# Substitutions in an antibody Fv against a Bacteroidota DUF2007 domain-containing protein

The antibody Fv covered a surface of strands, adjoining loops and the C-terminal helix on its target, a DUF2007 domain-containing protein from Bacteroidota. All structures and binding changes described here were computed predictions, not experimental observations.

Target sequence: MQKDWVLIYTTTNNNSAQIVKSVLGSEGINAVVVNKRDSMNLHLNNASVELYVKSNDAIKAVNIINKNEL

Starting Fv, numbered sequentially along each chain: VH: EVQLLESGGGLVQPGGSLRLSCAASGFTVYSYFMSWVRQAPGKGLEWVSSILPQSTYTYYADSVKGRFTISRDNSKNTLYLQMNSLRAEDTAVYYCARGKDNGVTTNKRLDVWGQGTTVTVSS VL: QAVLTQPASLSASPGASASLTCTLRSGISVSLDVIYWYQQKPGSPPQYLLRYYSDSNKQQGSGVPSRFSGSKDASANAGILLISGLQSEDEADYYCMILALNSIVFGGGTKLTVL

Structure prediction before any mutation:
Amino acid sequence: MQKDWVLIYTTTNNNSAQIVKSVLGSEGINAVVVNKRDSMNLHLNNASVELYVKSNDAIKAVNIINKNEL
Amino acid sequence: EVQLLESGGGLVQPGGSLRLSCAASGFTVYSYFMSWVRQAPGKGLEWVSSILPQSTYTYYADSVKGRFTISRDNSKNTLYLQMNSLRAEDTAVYYCARGKDNGVTTNKRLDVWGQGTTVTVSS
Amino acid sequence: QAVLTQPASLSASPGASASLTCTLRSGISVSLDVIYWYQQKPGSPPQYLLRYYSDSNKQQGSGVPSRFSGSKDASANAGILLISGLQSEDEADYYCMILALNSIVFGGGTKLTVL
Repeated sequence: MQKDWVLIYTTTNNNSAQIVKSVLGSEGINAVVVNKRDSMNLHLNNASVELYVKSNDAIKAVNIINKNEL
Repeated sequence: EVQLLESGGGLVQPGGSLRLSCAASGFTVYSYFMSWVRQAPGKGLEWVSSILPQSTYTYYADSVKGRFTISRDNSKNTLYLQMNSLRAEDTAVYYCARGKDNGVTTNKRLDVWGQGTTVTVSS
Repeated sequence: QAVLTQPASLSASPGASASLTCTLRSGISVSLDVIYWYQQKPGSPPQYLLRYYSDSNKQQGSGVPSRFSGSKDASANAGILLISGLQSEDEADYYCMILALNSIVFGGGTKLTVL
């Protein structure tokens, strides 16, 4: 997954990540949410929810995120 | 009140190293998009490096990649820039900047700036 | 070729208007990007002014006078900062900026002189 996928968004809130995923999906961009907050072994401040897209979609995805003030 | 204060600038020889600090008050550095931006004497703004909120993901300008390292220490609420293999073209005022607060996370729009600290790289 | 190109200097009279351009490199369309603007006075850090994507999607920075406004010229592939009713305190350096995937990109800046 990581080889052709690029990180384009981070948040502390899974709901926010799902909203961004939905907005990108409405524009035809497939995004994958990686929720590091669900780590069973960690009580740490590893609270990030990360959103990845295919490298070919990255620029369009960032533009969509920026224009929607996400 | 939100404030950023840079320190650690000074005179250093080419090839030397320097660590800049950015002490933050009024917010938690770990929760924000944080950046270093520099400005050479009489020149424009140049983005140097950023670190993503609540993570260790970092980005660097091509001109500094491999030589500079951005990091933070949550216990001290401080952002750092470790600068190695310094060159004359690294001479600049270095600003620490914070992304805009959008509630739970921050936008990459640089909203709060420190006063800057001066780095001079000269023989 | 620089990603964002700004004229190095611009002069205008008090009370007049100044139009500051920020031209995107060929291959990058201004219609797709949010254009951010910053003001910097001598001896001070930059300050956020405003952002412009479209007339229905724009935002003025806190405390920024309404005489500052953004727009785009699609035929020139440029963002525009318009300052109307110029005052002496508007004399400053002005930078445009865009948010890229893994970077932040500033223009070279325009020194505005009010005389």

The heavy chain lay mainly against the strands and loops, while the light chain followed the helix from target A58 to K67 and reached target E69. Each candidate was compared with the working design, the best up to that point.

## 1. Light-chain Y53D

Light-chain Y53 in CDR-L2, which rested against target K67, became aspartate. Predicted affinity was similar to that of the working design, which was retained. The aspartate formed a salt bridge with K67, and the light-chain S31 backbone hydrogen-bonded to the same lysine, perhaps only offsetting the lost aromatic surface.

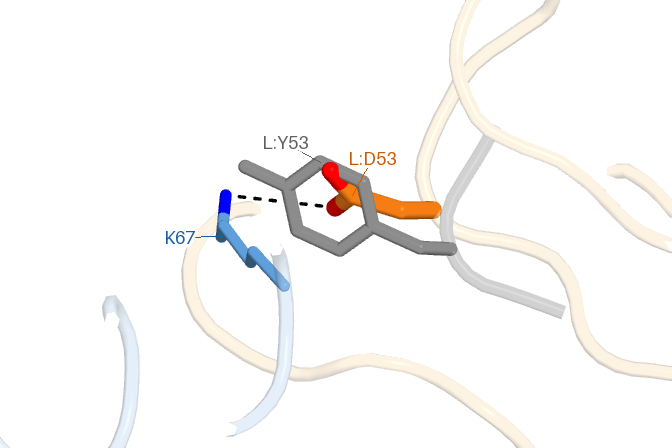
Light-chain Y53D beside target K67, with the old side chain gray, the new one orange and target residues blue. The close-ups each come from a single predicted structure, whose polar contacts are dashed; the text counts only contacts that most of the models share.

## 2. Light-chain L32D and A100G

Light-chain L32 (CDR-L1) and A100 (CDR-L3) grazed target N63 and V62, respectively. L32D with A100G was expected to leave binding about as it was, and neither was kept. The aspartate hydrogen-bonded to N63 through its backbone, while the glycine remained marginal.

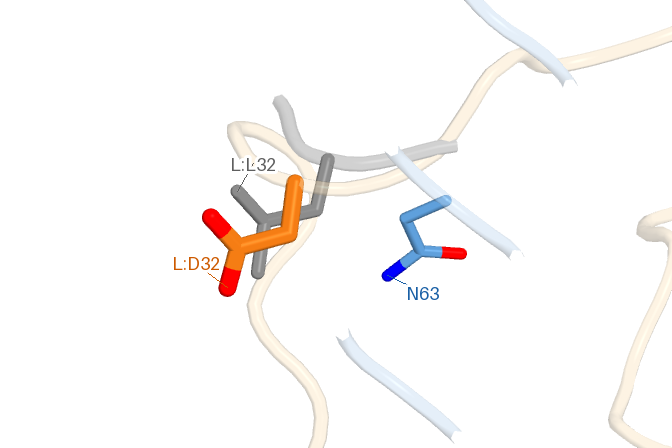
Light-chain L32D beside target N63.

## 3. Heavy-chain Y57D and T105H, light-chain R51M

Heavy-chain Y57 (CDR-H2) lay against target L7 and E50 and hydrogen-bonded to target Y52, while heavy-chain T105 (CDR-H3) skimmed target Y9, T10 and T11. Light-chain framework residue R51 formed a salt bridge with target E69. Together, Y57D, T105H and R51M were expected to weaken the complex greatly and were dropped. No reliable pose emerged; lost aromatic packing and charge pairing were plausible causes.

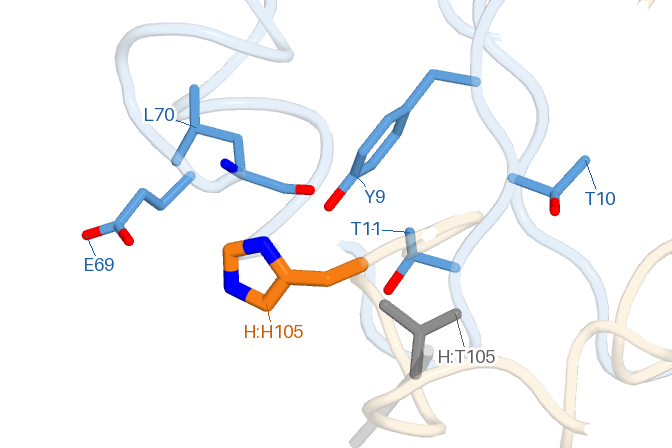
Heavy-chain T105H, overlaid on the earlier pose, with target Y9, T10, T11, E69 and L70.

## 4. Light-chain L32N and R51W

Light-chain L32N altered the residue bordering target N63, and R51W removed the charged partner of target E69. Predicted affinity was far lower, and the candidate was set aside. It could not be placed confidently, possibly because tryptophan is bulky and cannot form the salt bridge.

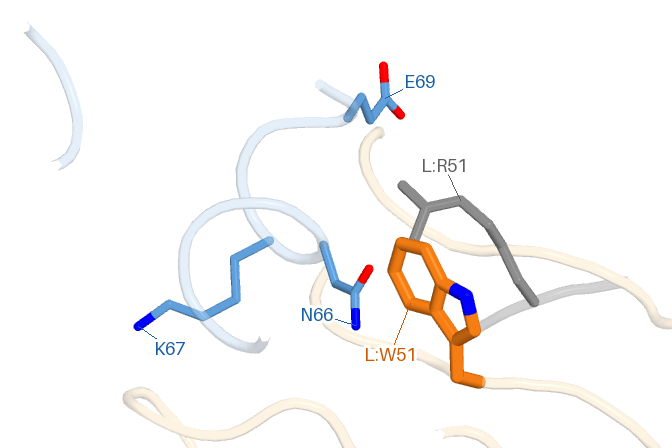
Light-chain R51W with target N66, K67 and E69.

## 5. Heavy-chain V104S

Heavy-chain V104 in CDR-H3, which contacted target N13, became serine. V104S was expected to improve binding and entered the working design. The serine lay against target Y9, and heavy-chain Y57 gained contact with target T10, suggesting that a smaller, polar residue let the heavy chain settle better against the strand.

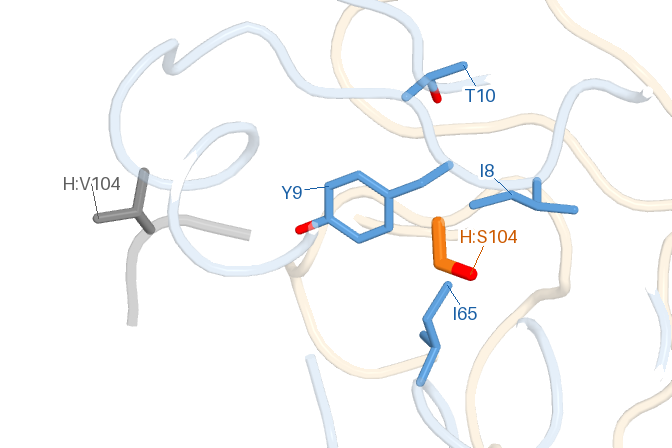
Heavy-chain V104S, with the old binder overlaid on the new pose, near target I8, Y9, T10 and I65.

## 6. Light-chain D33Q

Light-chain D33 in CDR-L1 only brushed target N63. D33Q was expected to leave the complex essentially unchanged and was not adopted here. The glutamine stayed equally peripheral, although heavy-chain T106 gained contact with target I8.

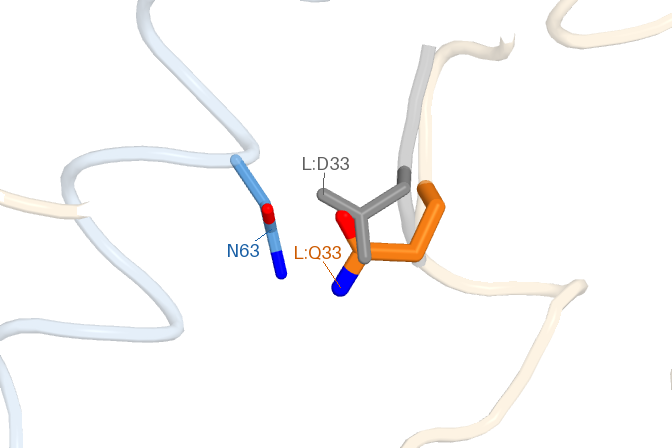
Light-chain D33Q beside target N63.

## 7. Light-chain L32D and Y53D

Aspartates replaced light-chain L32, whose backbone now hydrogen-bonded to target N63, and light-chain Y53, which leaned on target K67. Predicted affinity was similar, so the working design stood. The backbone bond persisted, and K67 again gained the salt bridge and the bond to light-chain S31, without evident net benefit.

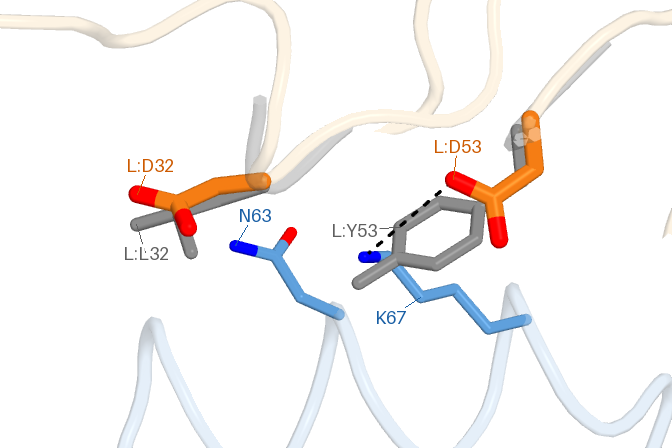
Light-chain L32D and Y53D with target N63 and K67.

## 8. Heavy-chain K100Y, light-chain L32Y and Y53E

Heavy-chain K100 (CDR-H3) had no persistent target contact, whereas light-chain L32 and Y53 met target N63 and K67. Combining K100Y, L32Y and Y53E was expected to weaken binding severely, and none was kept. Without a dependable pose, the loss could not be traced to one substitution.

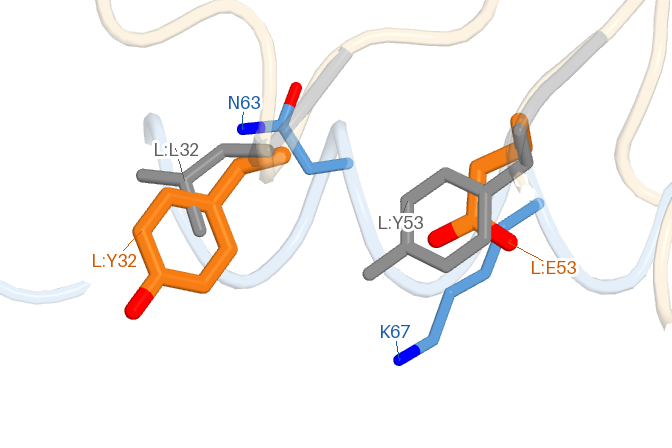
Light-chain L32Y and Y53E, overlaid on the earlier pose, with target N63 and K67.

## 9. Heavy-chain Y30R

Heavy-chain Y30 in CDR-H1 lightly touched target N46. Y30R was expected to leave the complex about as stable and was not retained. The arginine hydrogen-bonded to the target L44 backbone, but heavy-chain Q54 lost its bond to target T12, possibly an even trade.

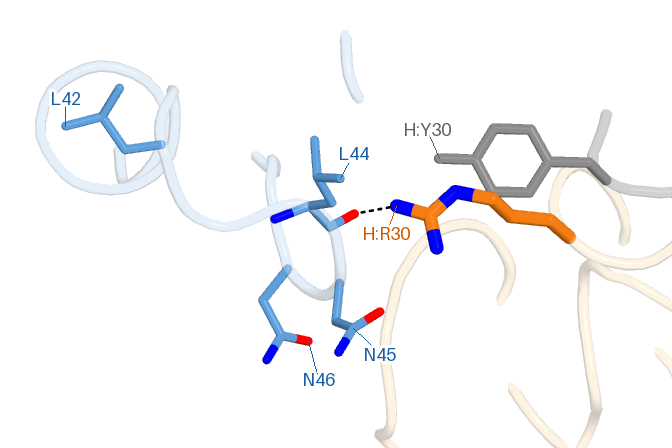
Heavy-chain Y30R with target L42, L44, N45 and N46.

## 10. Light-chain L32D

Light-chain L32, bonded through its backbone to target N63, became aspartate with no accompanying change. Predicted affinity was lower, and the working design kept its leucine. The backbone bond survived, so the contacts did not explain the decline.

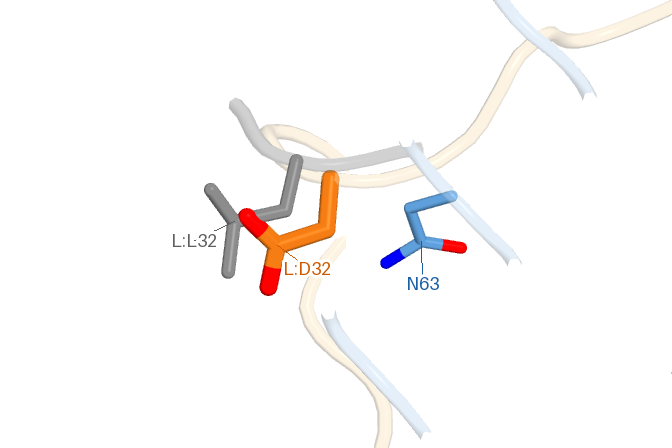
Light-chain L32D beside target N63.

## 11. Heavy-chain Y30E, light-chain L99R

Heavy-chain Y30 grazed target N46, while light-chain L99 (CDR-L3) held target N66 through packing and a backbone hydrogen bond. Y30E with L99R was expected to weaken binding greatly, and the pair was discarded. No trustworthy pose resulted. A long, charged arginine may have fitted poorly against the helix, although neither substitution was tested alone.

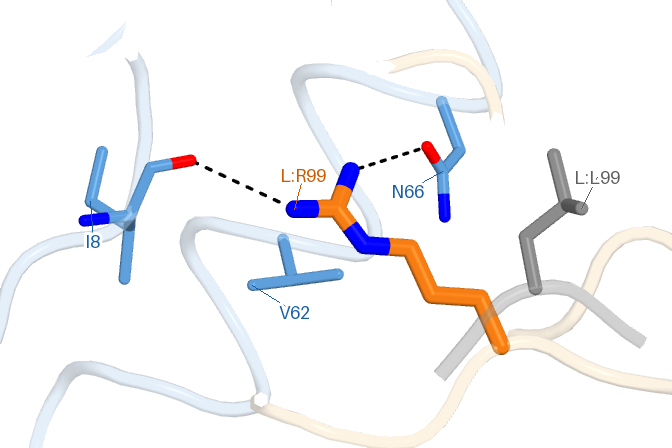
Light-chain L99R with target I8, V62 and N66.

## 12. Heavy-chain Y30A

Heavy-chain Y30A removed the ring bordering target N46. It was expected to leave the strength of the complex roughly unchanged and was not carried forward. Alanine made no lasting contact, and heavy-chain Q54 and Y57 lost their bond to target T12 and packing against target T10, respectively, apparently at little cost.

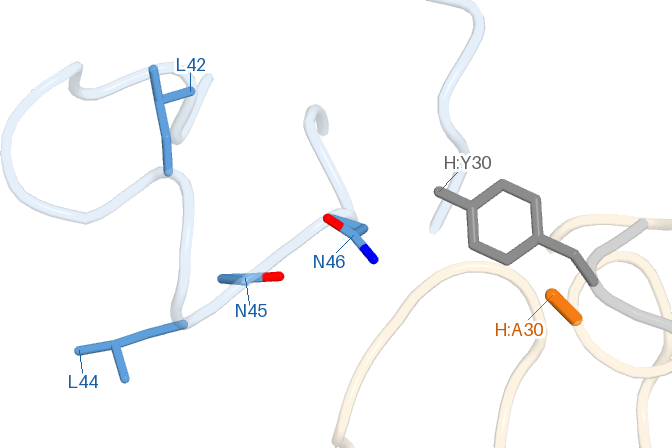
Heavy-chain Y30A with target L42, L44, N45 and N46.

## 13. Heavy-chain Y30G

Heavy-chain Y30G removed the side chain near target N46 entirely. Predicted affinity was similar, and the working design was unchanged. Glycine did not engage the target, suggesting that the tyrosine contributed little in this setting.

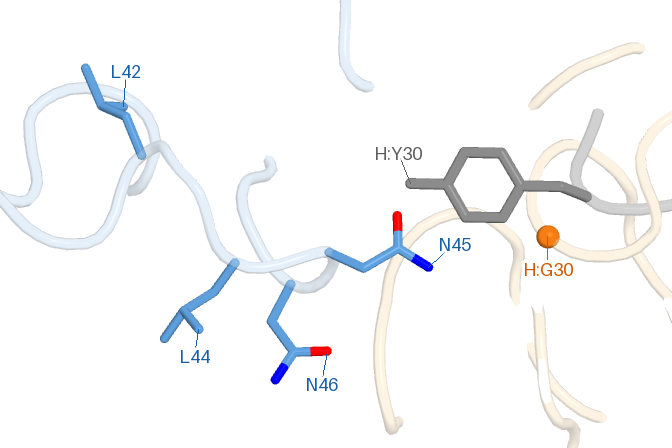
Heavy-chain Y30G with target L42, L44, N45 and N46.

## 14. Light-chain L32D and L101G

Light-chain L101 (CDR-L3) nestled against target I8 and V62, and the light-chain L32 backbone bonded to target N63. L32D with L101G was expected to weaken binding sharply, and the candidate was dropped. Its pose was uncertain. Glycine probably left a hydrophobic patch uncovered, though L32D alone had also been unfavorable.

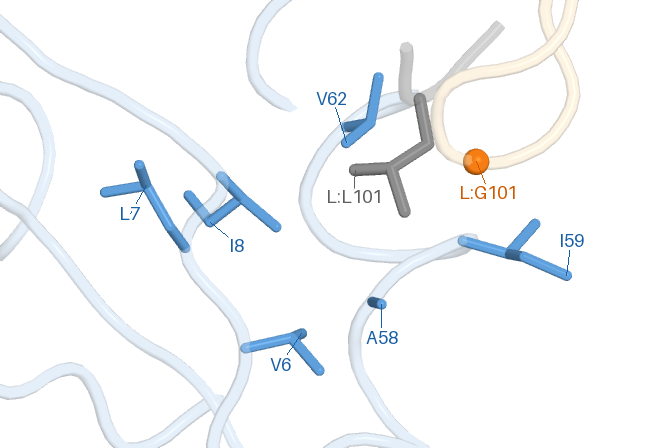
Light-chain L101G with target V6, L7, I8, A58, I59 and V62.

## 15. Heavy-chain Y30G, N102G and G103T

Heavy-chain Y30 and G103 made glancing contact with target N46 and T10, respectively, and heavy-chain N102 had no stable partner. Y30G, N102G and G103T were together expected to weaken the complex and were not kept. None of the new residues engaged the target steadily. Since Y30G alone was tolerated, an altered CDR-H3 conformation was a possible cause.

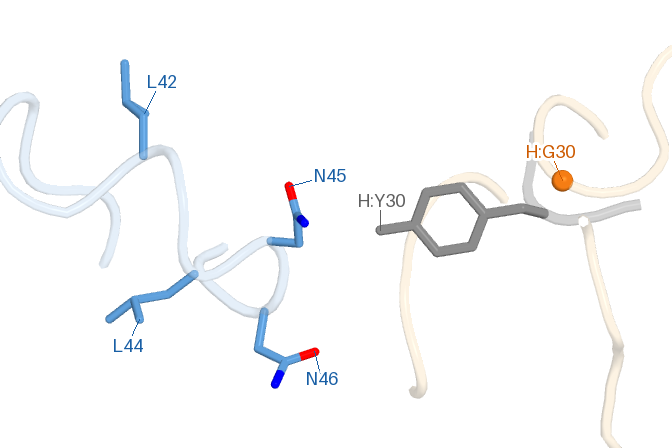
Heavy-chain Y30G near target L42, L44, N45 and N46.

## 16. Heavy-chain N107F, light-chain L32D and D33Q

Heavy-chain N107 (CDR-H3) lacked a consistent contact, while light-chain L32 bonded to target N63 and light-chain D33 brushed it. With N107F, L32D and D33Q, predicted affinity was higher, and all three entered the working design.

The glutamine now hydrogen-bonded to N63, which the aspartate only grazed. The phenylalanine just reached target N66, and light-chain L101 lost contact with target I8. Because D33Q alone was neutral and L32D alone unfavorable, the gain presumably arose from N107F or from the combination.

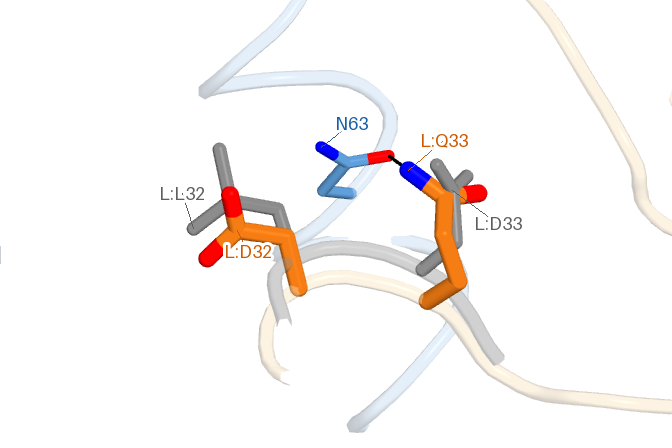
Light-chain L32D and D33Q beside target N63.

## 17. Heavy-chain Q54D, light-chain V34Q

Heavy-chain Q54 (CDR-H2) touched and hydrogen-bonded to target T12, and light-chain V34 (CDR-L1) rested against target N66 and K67. Q54D with V34Q was expected to improve binding, and both were adopted.

The aspartate stayed against T12, and its backbone paired with those of target N46 and A47. The new glutamine hydrogen-bonded to the target N66 backbone, and light-chain Y36 gained a bond to target E69. Satisfying exposed polar groups on the loop and helix end probably helped, but the two contributions could not be separated.

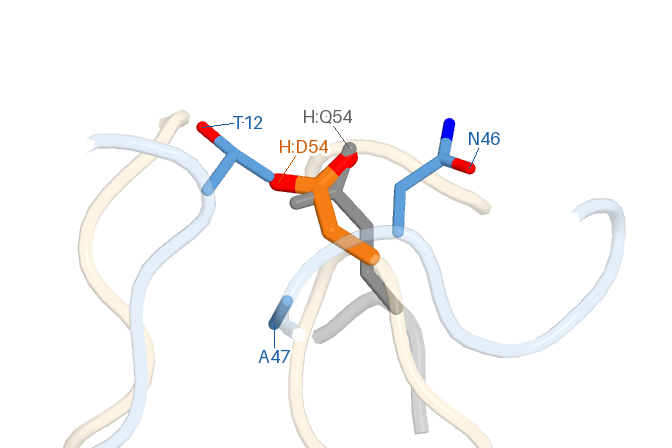
Heavy-chain Q54D with target T12, N46 and A47.

## The final design and what the predictions favored

Candidate 17 was the best overall, with predicted binding far better than that of the start. It carried heavy-chain Q54D, V104S and N107F and light-chain L32D, D33Q and V34Q.

Final Fv: VH: EVQLLESGGGLVQPGGSLRLSCAASGFTVYSYFMSWVRQAPGKGLEWVSSILPDSTYTYYADSVKGRFTISRDNSKNTLYLQMNSLRAEDTAVYYCARGKDNGSTTFKRLDVWGQGTTVTVSS VL: QAVLTQPASLSASPGASASLTCTLRSGISVSDQQIYWYQQKPGSPPQYLLRYYSDSNKQQGSGVPSRFSGSKDASANAGILLISGLQSEDEADYYCMILALNSIVFGGGTKLTVL

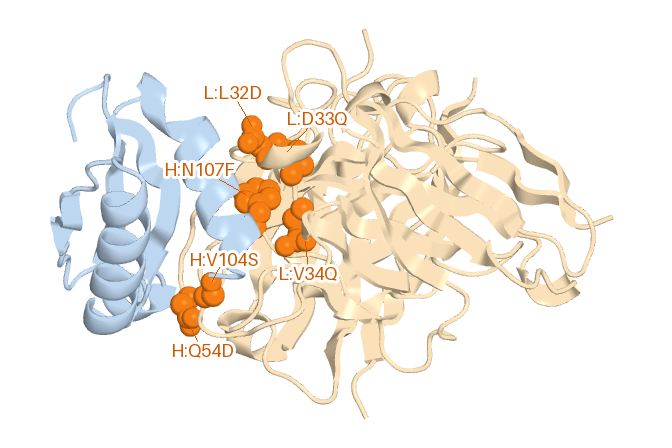
The final complex, with the target pale blue, the binder pale orange and side chains differing from the start as orange spheres.

Along the helix, the predictions favored a hydrophobic center with polar edges. Light-chain L99 and L101 covered target N66, A58 and V62, light-chain Q33 and Q34 hydrogen-bonded to target N63 and N66, and positively charged light-chain R51 joined light-chain Y36 in holding target E69.

On the strands and loops, they favored aromatic heavy-chain Y57 over target L7, T10 and E50, with short polar residues nearby. Heavy-chain D54 lay beside target T12, and heavy-chain T105 bonded to target T10 and T11. Heavy-chain S104, the only individually isolated gain, bonded to the target L70 backbone in the final model.

The predictions disfavored candidates that replaced heavy-chain Y57 or light-chain R51, L99 or L101, although each was changed only alongside other positions. They also disfavored light-chain L32D alone and the combinations containing heavy-chain K100Y or G103T. Heavy-chain position 30 tolerated arginine, alanine or glycine, and a salt bridge to target K67 offered no predicted advantage over tyrosine packing.